Minibinder design against gluconokinase

The target is gluconokinase from Marinagarivorans, an enzyme that phosphorylates gluconate.

Target sequence: MPVFDTAALSVEPQQVDPQMTQPYLIISMGVSGSGKSTVAQMLSDKFKLPFLEADDFHSAENKAHMAEGKALTDEMREPWIASICEKIKSDGKSCVLAYSGLRRSHRQKFRELGFRTLFLYLNGSKELIAQRMSERAGHFMPVSLLDSQFASMDAPQDEPDMVLVSIDATVPEIVDSATKITSDFIAKH

Starting design, an 89-residue helical minibinder: MTFEELRRYFDRAADRLADRMPALREDVAELREIFASRPGDAELRRAERIAKSMFRFFEKTGFPDESFDSLDDVVALAEAIVKARRAQR

In silico complex, binder last:
Amino acid sequence: MPVFDTAALSVEPQQVDPQMTQPYLIISMGVSGSGKSTVAQMLSDKFKLPFLEADDFHSAENKAHMAEGKALTDEMREPWIASICEKIKSDGKSCVLAYSGLRRSHRQKFRELGFRTLFLYLNGSKELIAQRMSERAGHFMPVSLLDSQFASMDAPQDEPDMVLVSIDATVPEIVDSATKITSDFIAKH
Amino acid sequence: MTFEELRRYFDRAADRLADRMPALREDVAELREIFASRPGDAELRRAERIAKSMFRFFEKTGFPDESFDSLDDVVALAEAIVKARRAQR
Repeated sequence: MPVFDTAALSVEPQQVDPQMTQPYLIISMGVSGSGKSTVAQMLSDKFKLPFLEADDFHSAENKAHMAEGKALTDEMREPWIASICEKIKSDGKSCVLAYSGLRRSHRQKFRELGFRTLFLYLNGSKELIAQRMSERAGHFMPVSLLDSQFASMDAPQDEPDMVLVSIDATVPEIVDSATKITSDFIAKH
Repeated sequence: MTFEELRRYFDRAADRLADRMPALREDVAELREIFASRPGDAELRRAERIAKSMFRFFEKTGFPDESFDSLDDVVALAEAIVKARRAQR
């Protein structure tokens, strides 16, 4: 939905605030090691937007399940997604979210909040991401650790609000690209 | 990087990991004990074994997909061990 250009509006008799615009939700997404939290924090700082970290929203029940060494089921993830969505909707303000975004159906839940959405998919090969994590961790990290996340990633499909940002670049280059995309998104609407 | 700076970096990752992955809490507690002061060579070898065990845990259970990003926290703990070893050598 387009953002109203308040410069084109006259003051209405009932004094509707012509500056009222649809809030936007900028989602930095990708697998572990893609840099999504770093990019989300940077955008939060540059654009003066609240920052939300999806991992902070796990329920006590979900934490207990994972404490048993078990992955969450889709049924267990749904309340987690709902709690993030409720926070965003309740706050009612434009914000930046760091969120893995692997399932297309879960990405869709964020589109249903009445916000203008932008998904920044931090895109890189499994080999590139594993190499970056291994450079930090030394020889401790097996390359295979990302297999399940890549296997779980629903490819972008019919998602016009998603922009791929290659992470096969330096951190400053990735940040510059994400900043330009976000600035253009905000300005168009 | 001073040891005090390294310990603060380690502590932040340890806090996040213990909160996000209760299954690894005992391993994190052991690493905290090792990093309470500058570790010697035997303590670093023990820390390396713990870090390898944490990565094996993720490997065996499959990385939880979109539920949390705790692999990044284990990588940060391993990075602190690598840096402590380099400073020793």

The target site combines a polar region (Ser32, Lys36, Glu53, Asp55), a patch around Arg77, Trp80 and Leu102, and a stretch from Arg136 to Gln149 that includes hydrophobic Phe140, Met141 and Leu145. All structures and binding outcomes here are computed, with no experiments behind them. Each round mutates the baseline, meaning the best design so far.

Round 1. Given F68W, D69S and L71Y in helix 4, the variant is expected to fall short of the baseline in binding. Binder Ser69 loses aspartate's salt bridge to target Lys36. Position 68 trades packing on target Met66 for Gln149, while binder Tyr71 adds target Met141. The lost charge or the extra bulk may be responsible, and the starting design stays.

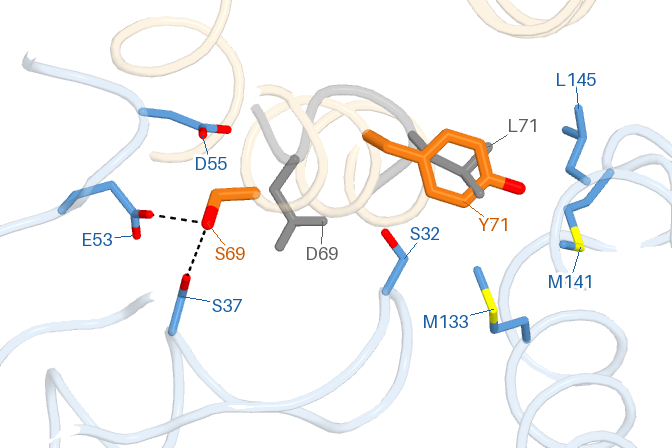
D69S and L71Y near target Ser32, Glu53, Asp55 and Met141, with old side chains gray, new ones orange and target residues blue. These views use one predicted model apiece and draw its polar contacts as dashes; the text goes by what most predictions agree on, which may be fewer bonds.

Round 2. For the variant with P22L in helix 2 and E59K in helix 3, we'd expect binding to be far weaker than the baseline's. Originally, binder Pro22 rests on target Ala67, and binder Glu59 touches target Pro142 and hydrogen-bonds to Ser144. The variant cannot be placed reliably, so there are no new contacts to explain the loss.

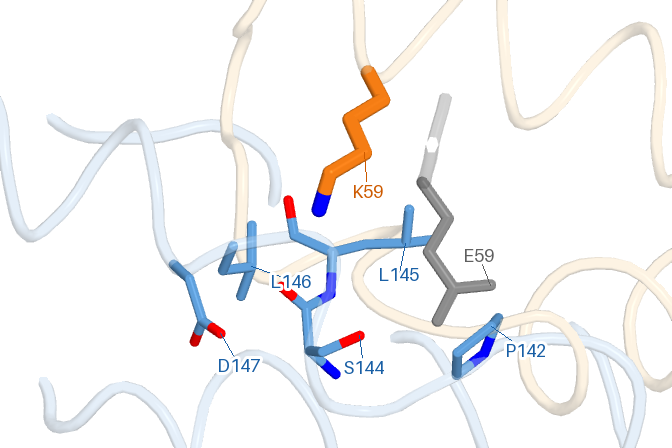
E59K, with the variant laid onto the earlier pose, near target Pro142, Ser144 and Leu145.

Round 3. Judged against the baseline, the predicted hold of the F55Y and D65V variant is looser. In helix 3, binder Phe55 lies against target Ala137, Phe140, Met141, Pro142 and Leu145; tyrosine keeps only Met141. In the following loop, binder Val65 touches target Leu102 but gives up a salt bridge to Arg77. A hydroxyl may suit the hydrophobic patch poorly, though the missing acid could matter as much.

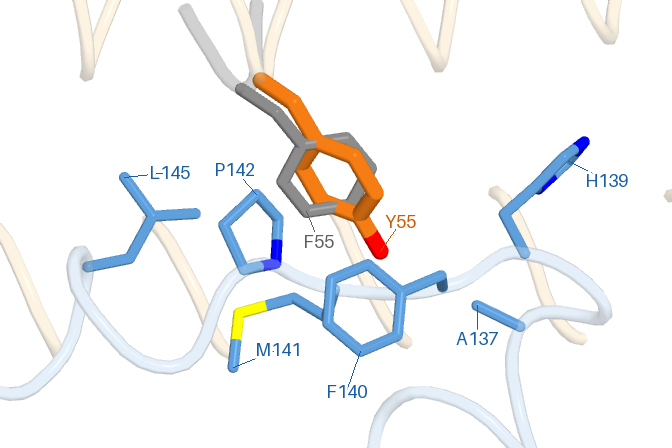
F55Y beside target Phe140, Met141, Pro142 and Leu145.

Round 4. If D19E in helix 1 and E79V in helix 4 are introduced, binding is predicted to weaken. The original residues form salt bridges with target Lys63 and Arg136, respectively, and neither replacement keeps a steady contact. The binder shifts, and its Tyr9 also lets go of target Arg136, suggesting that one or both bridges help position it.

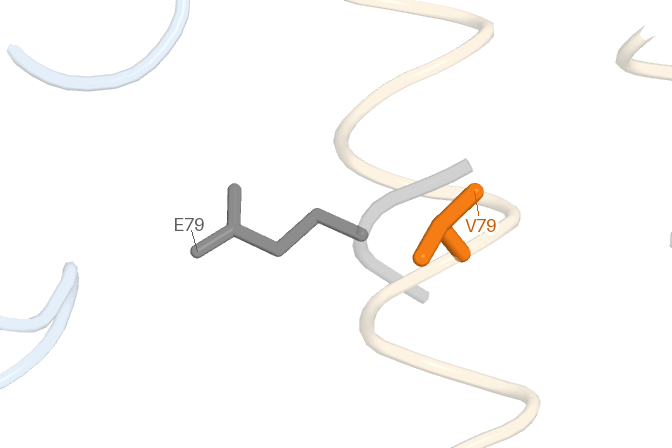
E79V, with the old binder laid onto the new pose and no target residue close enough to draw.

Round 5. Together, R16K, F63S and D65E boost predicted affinity. In helix 1, binder Lys16 forms a salt bridge with target Glu53 where arginine had no steady partner. Loop position 63 swaps a backbone hydrogen bond with target Ser148 for a hydrogen bond to Gln149. Binder Glu65 keeps the bridge to target Arg77 and also reaches Trp80, Ser100 and Leu102. Its extra length plausibly helps, but no mutation is tested alone. All three carry forward.

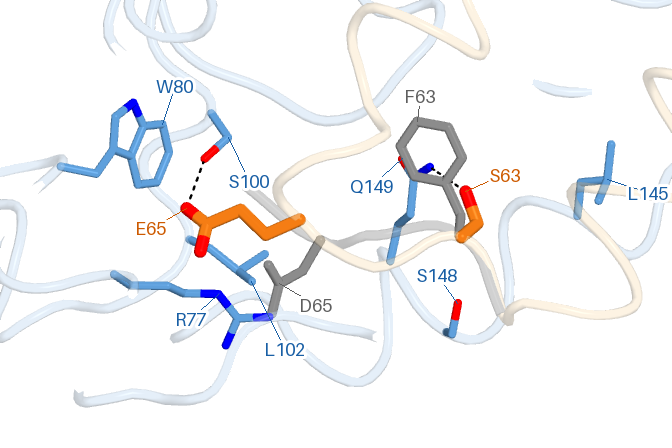
D65E and F63S with target Arg77, Trp80, Ser100, Leu102 and Gln149.

Round 6. If F68A and S70T go ahead in helix 4, the baseline is expected to be outperformed. Binder Phe68, by now lying against target Val31, Ser100 and Gln149, loses its ring, and the backbone there adds a hydrogen bond to target Asp55. Binder Thr70 bonds to that same aspartate through backbone and side chain, where serine had no steady contact. Less bulk may let the helix start settle against this acid. Both mutations are kept.

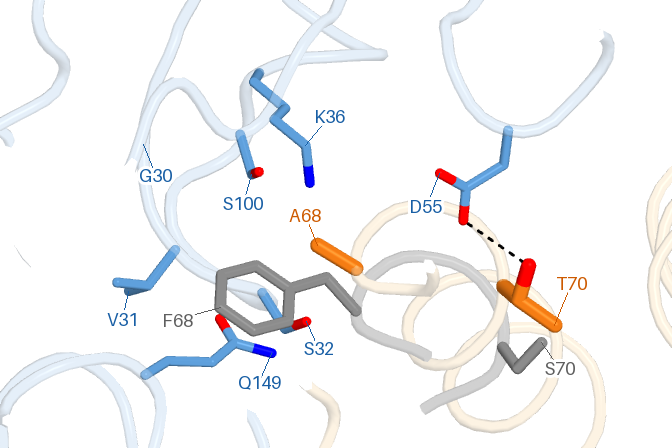
F68A and S70T near target Val31, Ser32 and Asp55.

Round 7. Given E65M, D69Q and L71N, the variant is expected to fall far short of the baseline. In the loop, binder Met65 loses hydrogen bonds to target Tyr99 and His106. In helix 4, binder Gln69 lacks the bridge to target Lys36, and binder Asn71 no longer touches target Leu145. Both bridges to target Glu53 also disappear. New hydrogen bonds to target Ser32 and Ser37 apparently cannot compensate.

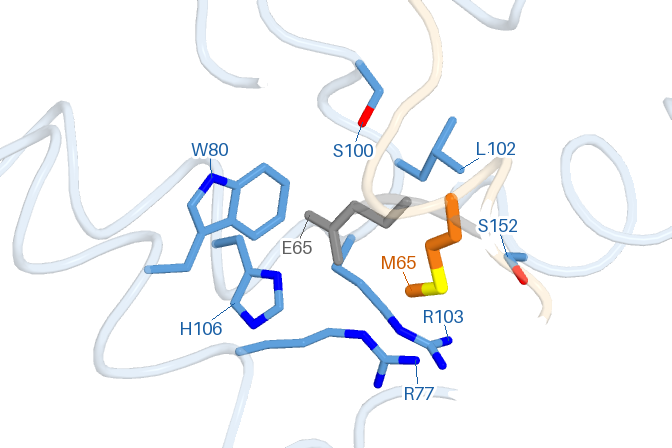
E65M among target Arg77, Trp80, Leu102 and His106.

Round 8. For the A51M and D69E variant, we'd expect binding to be stronger than the baseline's. Binder Glu69 retains the bridge to target Lys36, adds packing against it, and no longer sits near the like charge of target Glu53, though Asp55 remains close. In helix 3, binder Met51 only grazes target Phe140, which alanine packed against. The longer acid seems the likelier contributor, but the two are not separated. Both carry forward.

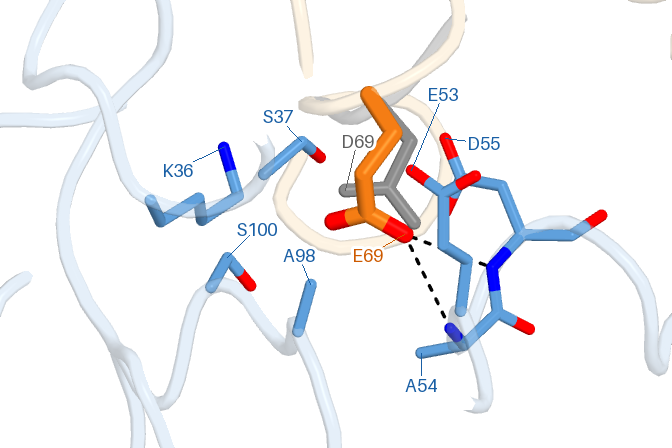
D69E beside target Lys36, Glu53 and Asp55.

Round 9. Judged against the baseline, the E59I and S63G variant's modelled hold is much looser. Binder Ile59 adds packing on target Leu145 but cannot make glutamate's hydrogen bond to Ser144. Binder Gly63 loses serine's contacts with target Leu145 and Gln149, and its neighbor Gly62 releases target Ser148. Lost hydrogen bonds and a more flexible loop could both contribute.

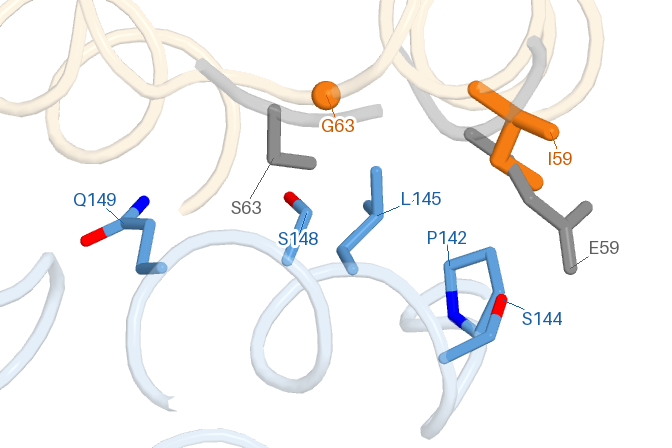
E59I and S63G along target Pro142, Ser144, Leu145 and Gln149.

Round 10. If T61Y in helix 3 and A76D in helix 4 are introduced, predicted binding stays about the same. Binder Tyr61 extends threonine's contact with target Gly69 to Met66 and Lys70. Binder Asp76 forms a salt bridge with target Arg136, which alanine hardly reached. The added contacts bring no evident gain, and neither mutation is kept.

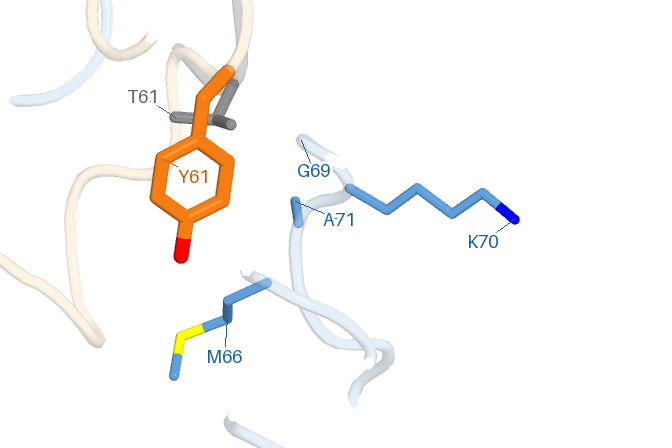
T61Y against target Met66, Gly69 and Lys70.

Round 11. Together, E48I and D72E severely compromise predicted affinity. Position 48 in helix 3 touches target Phe140 with either side chain. In helix 4, binder Asp72 bridges to target Lys36, whereas glutamate pairs with Arg136 instead, and binder Tyr9 loses its hydrogen bond to that arginine. The longer acid may disrupt this network, although a cost from isoleucine cannot be excluded.

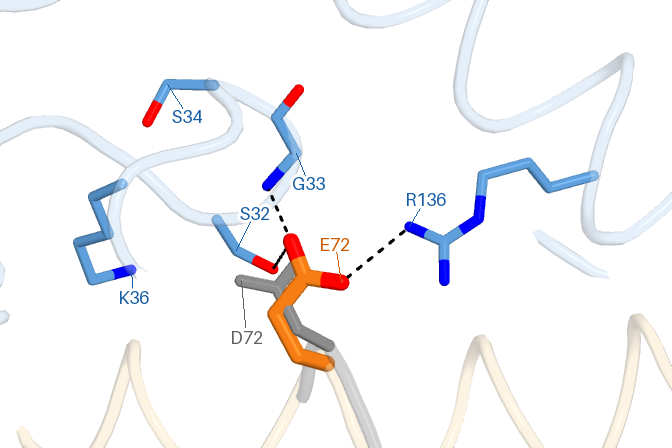
D72E with target Ser32, Gly33, Lys36 and Arg136.

Round 12. If T61H, D73Y and V82L go ahead, the baseline is predicted to remain the better binder. Binder His61 loses threonine's contact with target Gly69. In helix 4, the previously unengaged position 73 now hydrogen-bonds to target Glu53 and Asp55, while binder Leu82 keeps valine's partners, target Ala137 and Phe140. Binder Phe57 also leaves target Ala67 and Gly69, so looser packing of helix 3 may outweigh the gains.

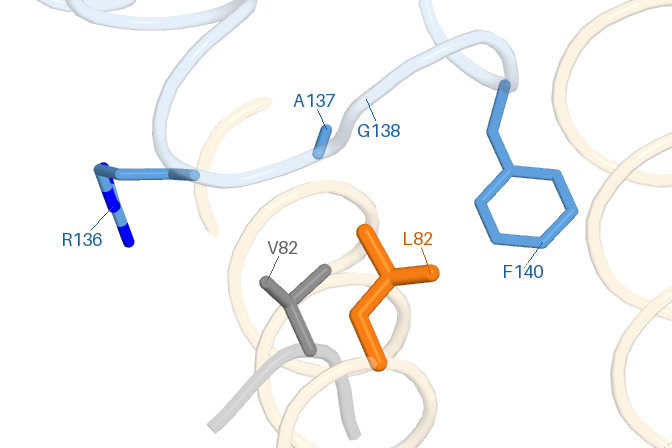
V82L near target Ala137 and Phe140.

Round 13. Given R46E and T61H in helix 3, the variant is expected to bind less well than the baseline. Position 46 has no lasting target contact before or after, and this time binder His61 stays on target Gly69 and hydrogen-bonds to its backbone. These local contacts do not explain the result. Losses elsewhere, such as binder Phe55 leaving target Leu145, might contribute.

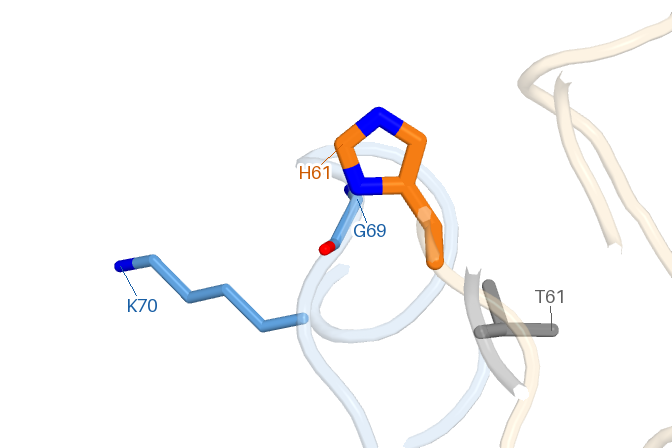
T61H beside target Gly69 and Lys70.

Round 14. For the D73Y and A76D variant, we'd expect weaker binding than the baseline's. Both helix 4 positions gain partners: binder Tyr73 hydrogen-bonds to target Glu53, and binder Asp76 bridges to target Arg136. However, binder Arg20 switches its bridge from target Glu53 to Asp55, so the tyrosine may be competing with an existing interaction.

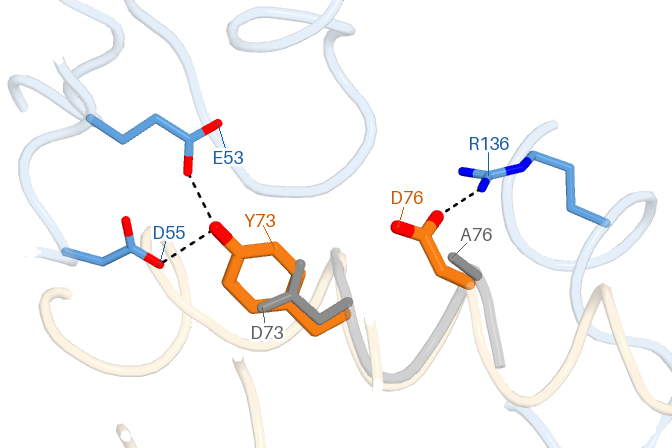
D73Y and A76D with target Glu53, Asp55 and Arg136.

Round 15. Judged against the baseline, the A76D and V82L variant's computed hold is looser. Binder Asp76 again pairs with target Arg136, but binder Leu82 loses valine's contact with target Phe140, and binder Glu65 loses its hydrogen bond to target His106. Since A76D is tolerated alongside T61Y, leucine is the more likely cause, though it is never tested alone.

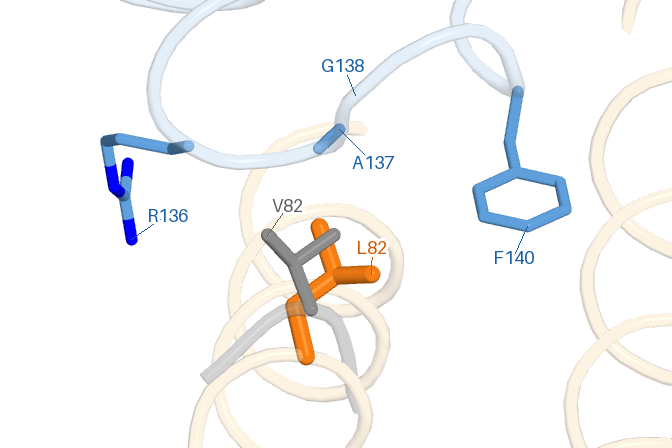
V82L alongside target Arg136, Ala137 and Phe140.

The best design comes from round 8 and carries R16K, A51M, F63S, D65E, F68A, D69E and S70T. It is predicted to bind far better than the starting design, with a confidently modelled interface.

Final sequence: MTFEELRRYFDRAADKLADRMPALREDVAELREIFASRPGDAELRRAERIMKSMFRFFEKTGSPEESAETLDDVVALAEAIVKARRAQR

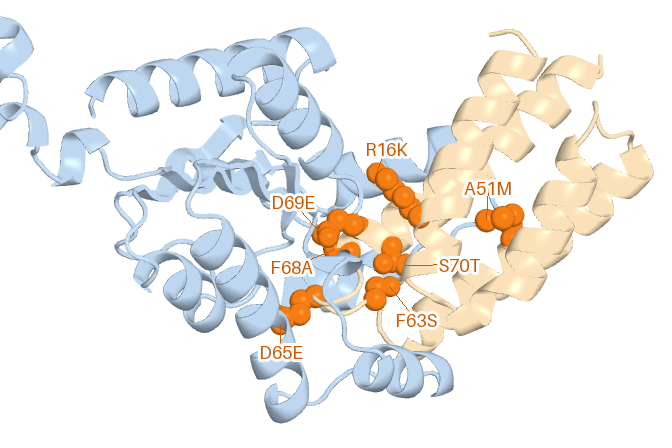
The final complex, with the target pale blue, the binder pale orange and side chains that differ from the start as orange spheres.

The predictions favor a binder with well-placed acids, although mutations come in groups and each positional preference is an inference. Glutamate at binder position 65 reaches target Arg77, Leu102 and His106. Glutamate at 69 and the shorter aspartate at 72 both pair with target Lys36. A small residue at 68 and threonine at 70 let helix 4 hydrogen-bond to target Asp55, while binder Lys16 and Arg20 complement target Glu53.

The models also favor keeping binder Phe55, Leu71 and Val82 nonpolar against the target's Phe140 to Leu145 stretch, with binder Glu59 bonded to target Ser144 and binder Glu79 to target Arg136. They disfavor combinations that remove the acids at 59, 65, 69 or 79, lengthen the one at 72, add polarity at 55 or 71, or put histidine at 61, glycine at 63 or more bulk at 73 or 82. Extra contacts alone do not ensure better predicted binding.